Researcher: The target is bacterial ATP synthase subunit delta: MSAAVARRYAVALADVVFSRNEAREVQEELLAWQRMIEEHALLLEVFRNPTVRREQKRKVLESLIARTRVRQTTANFLRVLLQNHRLAQLEEINRYFAAELDARKGVISAQVTTARPLDDETRERLRERLKAVTGREVRLQFTIDPNLIGGIVTRIGSTVYDGSVRGQLQTIRERLMGEGLS

The starting minibinder is: MESPVERLKRIYEELKREDPEAAELFEEIVAILFPGFKDPESRDEIMAKNPKQLLKFAEYLAELRKR

A model of the two together, with the target as the first chain:
């Protein structure tokens, strides 16, 4: 399973738990479920094994939901994960969920690289877009790279958003330097 | 001193008496991975060959109920 898929599940869950003010409780319950599955190899095998029929997996899931007494938001998320064959990857999903919750609880620093200084209107639009993507207030830190053409490169943690066309123009620049200045 | 298989059998019997739904869940999960677990003779053999793994899960289900 790709990291992008795990992140999408985590972001969707974060939207729900913040709208319902349930973030801590759901995180704790999902972490407890992760530990249960990891500590009991037979549970992981039941959920991971493709020869186990979906209805058997669902019966096991529903019985465990009832016994662990998780809240409805948690139960529904676990059902969605099982339905989409993602329950065995709960550990990865929890990592992205924890990161998303942390980001939403505080101001996020974003490193923005542009070829030229941005005007105030453009900076505010970028902040608003990054706020929409991250779900939280964003503090922008700007860096100028004159070799960056036609785009904005934004780094938030390990994630990079890139609209650069630098490579095409670098080829043009090399031709000009080879003809006139050498 | 109680062996892992003796403890497993004791906890399984305790679940059947005090929390039959947990006992049924234990049986369903184990039978998925170890066919024959619902037959008493095969059950004893499966428990004897896999006592630590099954004991750990049976203990978990017993403790979860008591909370």
């Amino acid at each position: 399973m790709s990291a992008a898929v795990a992140r999408r599940y985590a972001v969707a869950l974060a939207d729900v738990v913040f709208s319902r003010n349930e973030a801590r409780e759901v995180q704790e319950e999902l972490l407890a479920w992760q530990r249960m599955i990891e500590e009991h190899a037979l549970l992981l095998e039941v959920f991971r094994n493709p020869t186990v029929r979906r209805e058997q997996k669902r019966k096991v899931l529903e019985s465990l939901i009832a016994r662990t007494r998780v809240r409805q938001t948690t139960a529904n998320f676990l059902r969605v994960l099982l339905q989409n064959h993602r329950l065995a990857q709960l550990e990865e999903i929890n990592r992205y969920f924890a990161a998303e919750l942390d980001a939403r609880k505080g101001v996020i620093s974003a490193q923005v690289t542009t070829a030229r200084p941005l005007d105030d209107e453009t900076r505010e639009r970028l902040r608003e877009r990054l706020k929409a993507v991250t779900g939280r207030e964003v503090r922008l830190q700007f860096t100028i790279d004159p070799n960056l053409i036609g785009g904005i490169v934004t780094r938030i943690g390990s994630t990079v958003y890139d609209g650069s066309v630098r490579g095409q123009l670098q080829t043009i620049r090399e031709r000009l330097m080879g003809e006139g200045l050498s | 001193m109680e062996s892992p298989v003796e403890r497993l059998k004791r906890i399984y019997e305790e679940l059947k008496r005090e929390d039959p739904e947990a006992a049924e869940l234990f049986e369903e999960i184990v039978a998925i991975l170890f066919p024959g677990f619902k037959d008493p003779e095969s059950r004893d053999e499966i428990m004897a060959k896999n006592p630590k793994q099954l004991l750990k899960f049976a203990e978990y289900l017993a403790e979860l109920r008591k909370r």

Modeller: All structures here are computed, and every statement about binding is a prediction from a modelled interface, not a measurement.

Researcher: In the binder's fourth helix, Q53 rests against target L42. What does Q53E do?

Modeller: It ranks better and becomes the reference. E53 keeps that contact and adds a hydrogen bond to the backbone of target A41, which may help anchor the helix.

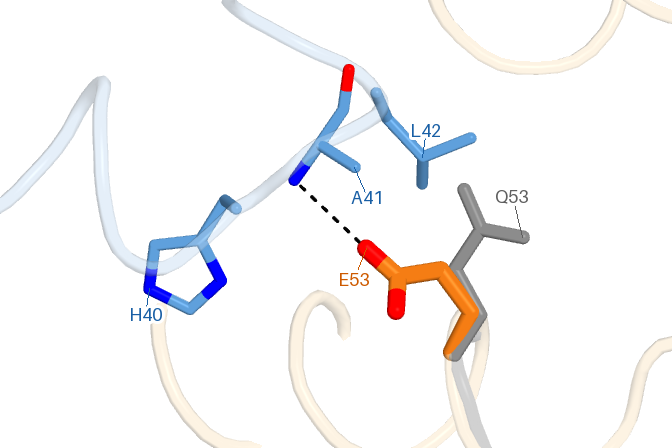
Binder edit Q53E beside target H40, A41 and L42, with the old side chain gray, the new one orange and target residues blue. In every panel, a dashed line is a polar contact in that particular model; the text counts only contacts that most of the models share.

Researcher: Binder L25, in helix 2, packs against target S63 and L64, while the binder's last residue, R67, makes a backbone hydrogen bond with target R69. What about L25D with R67W?

Modeller: The modelled interaction gets weaker. D25 hydrogen-bonds to S63 but leaves L64, and W67 lies against R69. Putting a charge on a hydrophobic patch could be the cost, though either edit may contribute.

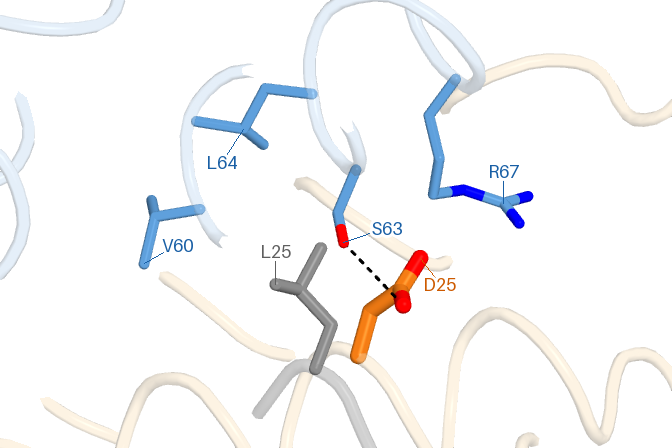
L25D near target V60, S63, L64 and R67.

Researcher: The binder's loop residue F34 only grazes target L42. How does F34H fare?

Modeller: The ranking is essentially unchanged, so the reference stays. H34 has no consistent target contact, suggesting the phenylalanine contributes little.

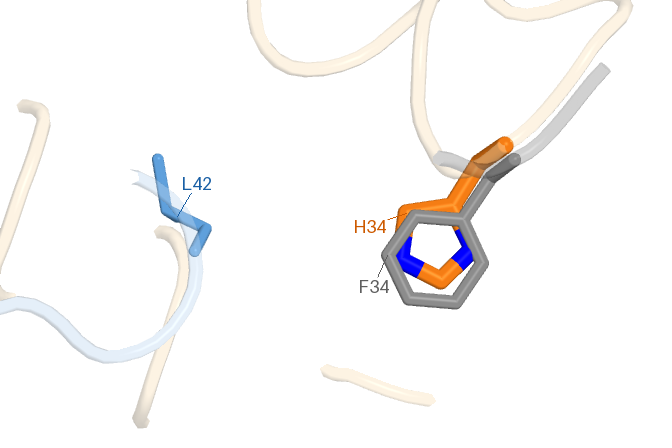
F34H near target L42.

Researcher: And L61F? That helix 4 leucine brushes target L64 and R67.

Modeller: It ranks far worse. F61 only skims L64, and binder contacts with target H40, L42 and T68 drop away elsewhere. The bulkier ring may shift how the helix sits.

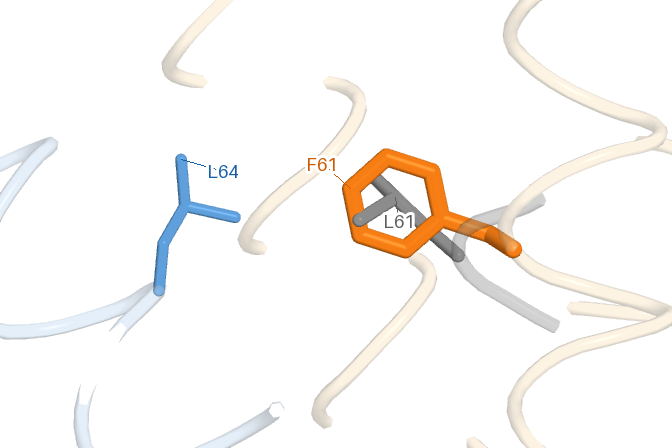
L61F near target L64.

Researcher: A22G and L33V both fall in binder helix 2. A22 hardly reaches target R67, and L33 packs against target L42, E45 and V46. What happens?

Modeller: The modelled interaction gets stronger, and both edits carry forward. G22 remains marginal, V33 gives up V46, and binder F34 settles against L42. Smaller side chains may ease the fit, but I can't separate their effects.

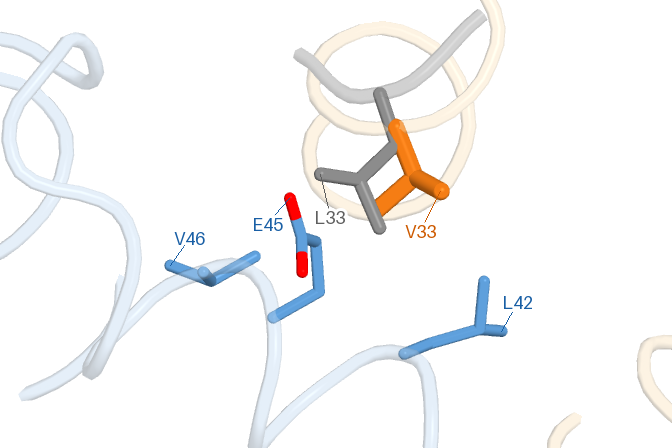
L33V beside target L42, E45 and V46.

Researcher: Next are K52E, L54Q and R65S in binder helix 4. K52 has no stable contact, L54 leans on target L42, and R65 just reaches target R67.

Modeller: This variant ranks better and takes over as the reference. Neither E52 nor S65 holds a contact, and Q54 only grazes L42, so the contacts don't explain the gain. Removing positive charge near target R67 might help.

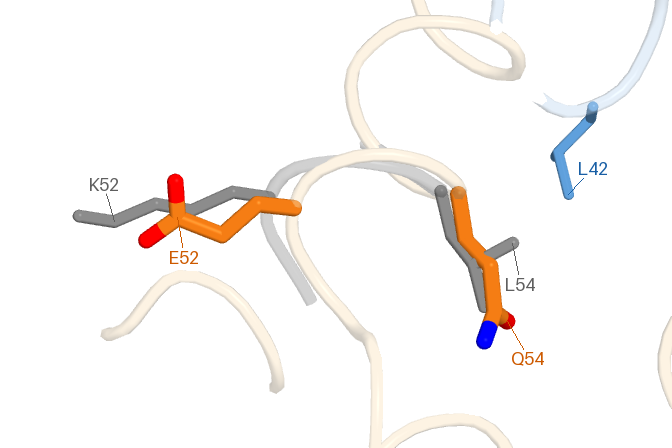
L54Q and K52E, with target L42.

Researcher: Binder L25 now covers target V60, S63 and L64. What does L25R give?

Modeller: A much weaker modelled interaction. R25 retains only S63. Losing both hydrophobic partners suggests this site needs a nonpolar side chain.

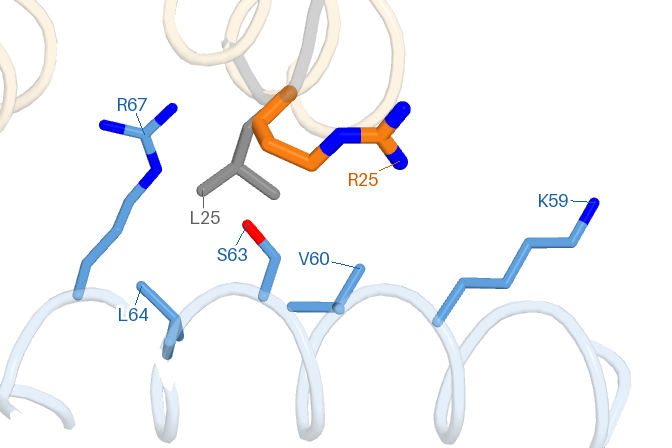
L25R among target K59, V60, S63, L64 and R67.

Researcher: Suppose L25D comes with V33K and K56Y. Binder L25 covers that same patch, V33 meets target L42 and E45, and K56 lies along target E39 and H40, hydrogen-bonding to the E39 backbone.

Modeller: That ranks far worse, and no reliable bound arrangement emerges. Two nonpolar contacts turn charged while a hydrogen-bonding lysine is replaced, which together may be too disruptive.

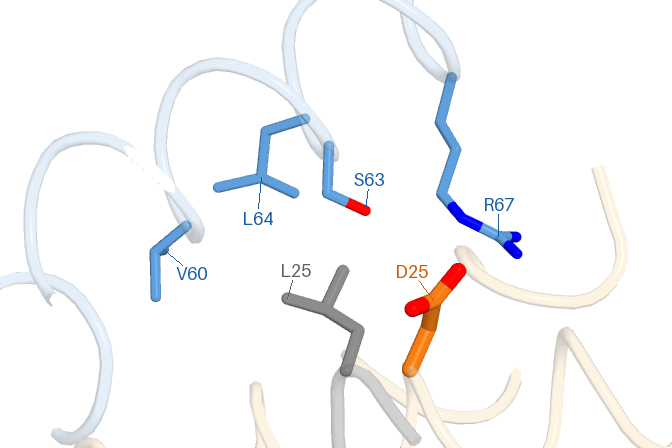
L25D laid onto the earlier design's pose, near target V60, S63, L64 and R67.

Researcher: The binder's own L64, in helix 4, lightly touches target R67. How about L64V?

Modeller: It ranks worse. V64 actually packs against R67, so the contacts offer no explanation. Valine's poorer fit to helices is one possibility.

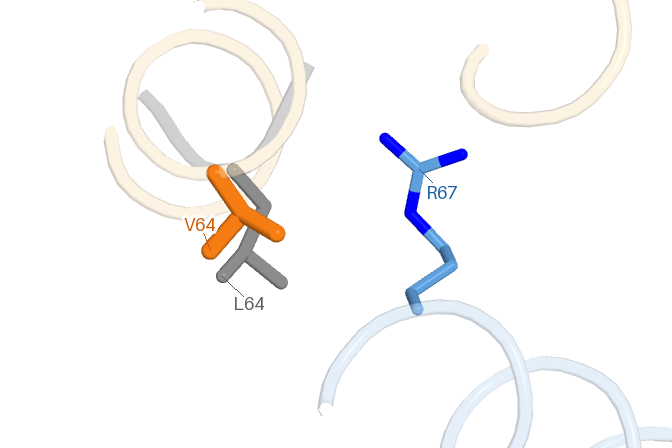
L64V beside target R67.

Researcher: What if V33L and E53Q restore two original binder residues? V33 touches target L42 and E45, and E53 sits against target A41.

Modeller: The modelled interaction holds about level, and the reference is unchanged. L33 regains V46, while Q53 only brushes A41 and L42. Either the effects cancel, or these positions matter less in this background.

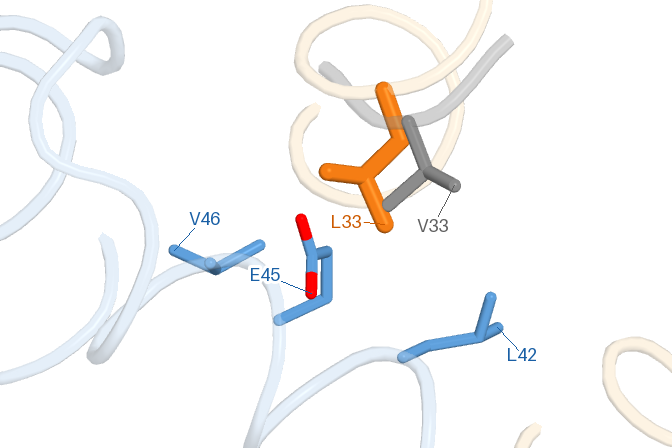
V33L beside target L42, E45 and V46.

Researcher: Binder I29, in helix 2, contacts target L42, L43 and V60, and F57, in helix 4, contacts target H40 and L43. What comes of I29L with F57Y?

Modeller: The variant ranks much worse. L29 trades V60 for V46, Y57 keeps its partners, and binder K56 loses H40. This region seems sensitive to shape or to the added hydroxyl, though I can't say which.

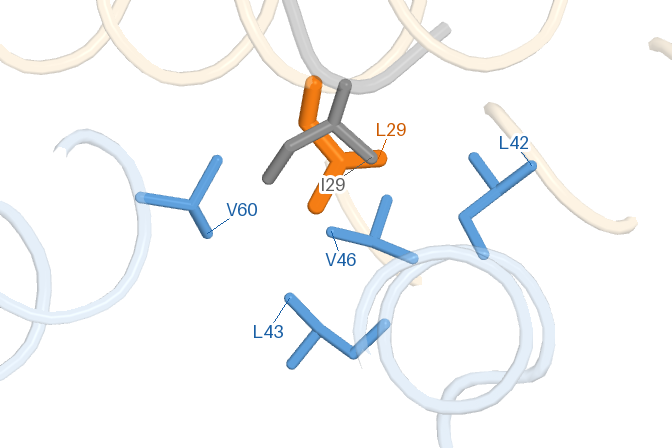
I29L among target L42, L43, V46 and V60.

Researcher: And G22D with I29Y? Binder G22 is at the fringe of target R67, and I29 sits on L42, L43 and V60.

Modeller: Far worse in rank, with no trustworthy placement of the binder. Tyrosine may be too large for that hydrophobic site, but the aspartate could also be responsible.

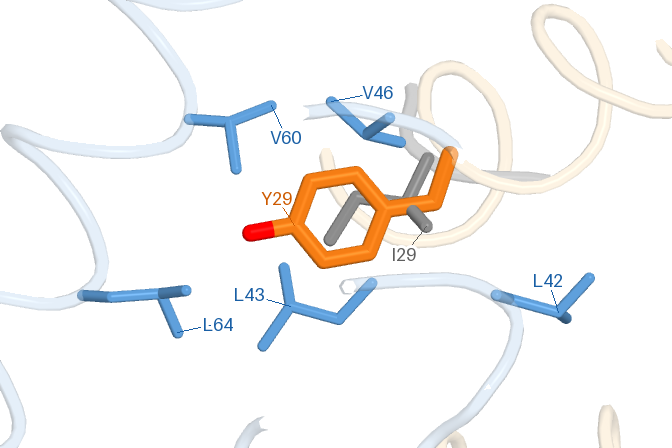
I29Y among target L42, L43, V46, V60 and L64.

Researcher: The binder's loop residue D19 forms a salt bridge with target R67, which binder L64 grazes. What do D19Q and L64E do?

Modeller: They weaken the modelled interaction. Q19 hydrogen-bonds to R67, E64 takes over the salt bridge, and binder L61 also engages that arginine. Apparently these contacts don't compensate for the original aspartate, the leucine, or both.

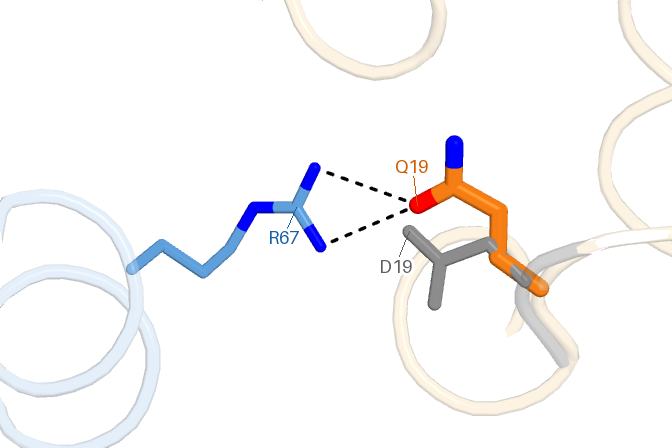
D19Q beside target R67.

Researcher: How does I29V fare with F34H? Binder I29 rests on target L42, L43 and V60, and F34 skims L42.

Modeller: It ranks better, making this the reference. V29 keeps all three partners, H34 stays peripheral, and binder E28 gains packing and a salt bridge with target K59. Since F34H alone was neutral in an earlier background, the smaller valine is the likelier cause, perhaps letting helix 2 seat better.

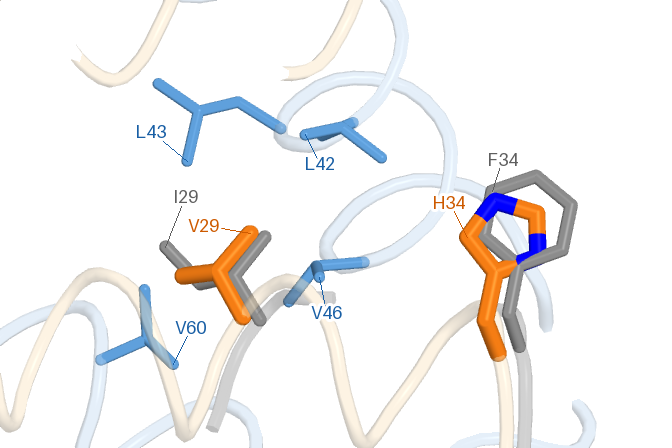
I29V and F34H, with target L42, L43, V46 and V60.

Researcher: Consider D19E with Q54W. Binder D19 pairs with target R67, and Q54 is just within reach of target L42.

Modeller: The modelled interaction becomes far weaker. E19 keeps the salt bridge and W54 hardly engages L42, but binder E28 loses target K59 and E53 slips from target A41 to L42. Either larger side chain might displace the binder.

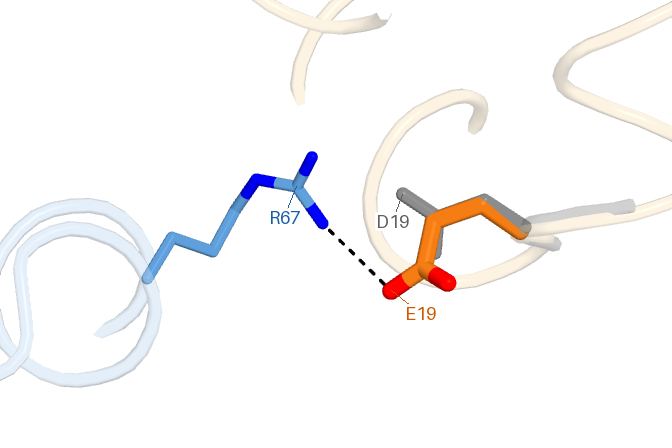
D19E beside target R67.

Researcher: And V29F with F57I? Binder V29 touches target L42, L43 and V60, and F57 touches target H40, L42 and L43.

Modeller: It ranks far worse and yields no dependable complex. Moving the aromatic ring from 57 to 29 plausibly crowds one site and underfills the other.

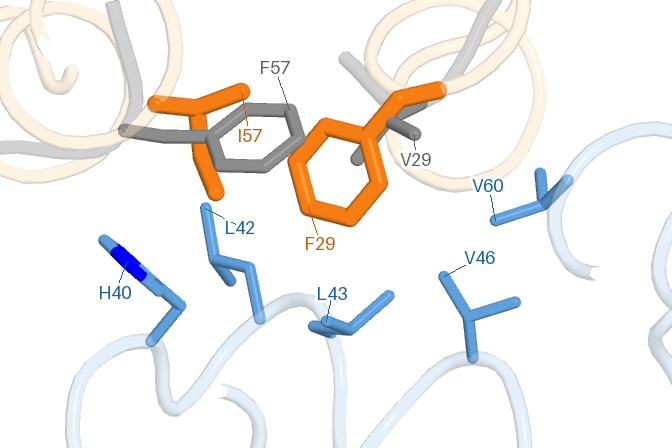
V29F and F57I, with target H40, L42, L43, V46 and V60.

Researcher: Which design is best overall?

Modeller: The one carrying A22G, I29V, L33V, F34H, K52E, Q53E, L54Q and R65S. It ranks far better than the start, and its interface is predicted with confidence.

Its sequence is: MESPVERLKRIYEELKREDPEGAELFEEVVAIVHPGFKDPESRDEIMAKNPEEQLKFAEYLAELSKR

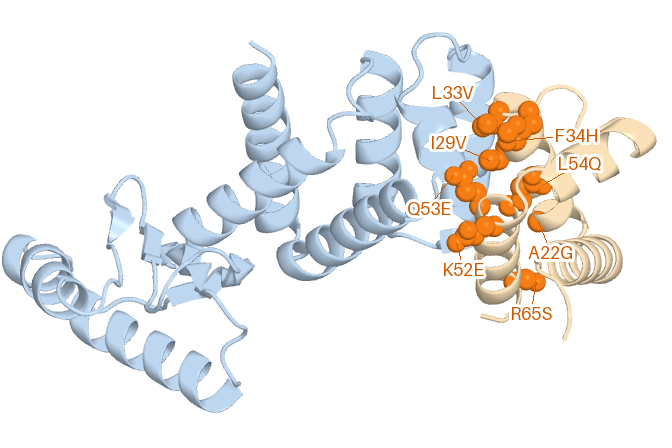
The final complex, with the target pale blue, the binder pale orange and side chains that differ from the start as orange spheres.

Researcher: What does this target want from a binder?

Modeller: The predictions favor compact hydrophobic side chains along binder helix 2: L25 on target V60, S63 and L64; V29 on L42, L43 and V60; I32 on V46, V52 and Q56; and valine or leucine at 33 on L42 and E45. Helix 4 supplies the aromatics, with F57 on target H40, L42 and L43, and Y60 on M36 and H40.

Polar contacts border that core. Binder D19 and E28 pair with target R67 and K59, K56 hydrogen-bonds to the backbone of target E39, and E53 rests on target A41. Some of these roles, including those of I32 and Y60, rest on modelled contacts alone.

The predictions argue against charge at binder position 25, phenylalanine at 61 and valine at 64. Aromatics at 29 and replacements for D19 or F57 also look unfavorable, though those appear only alongside other edits. Fit seems to matter more here than side-chain size or extra contacts.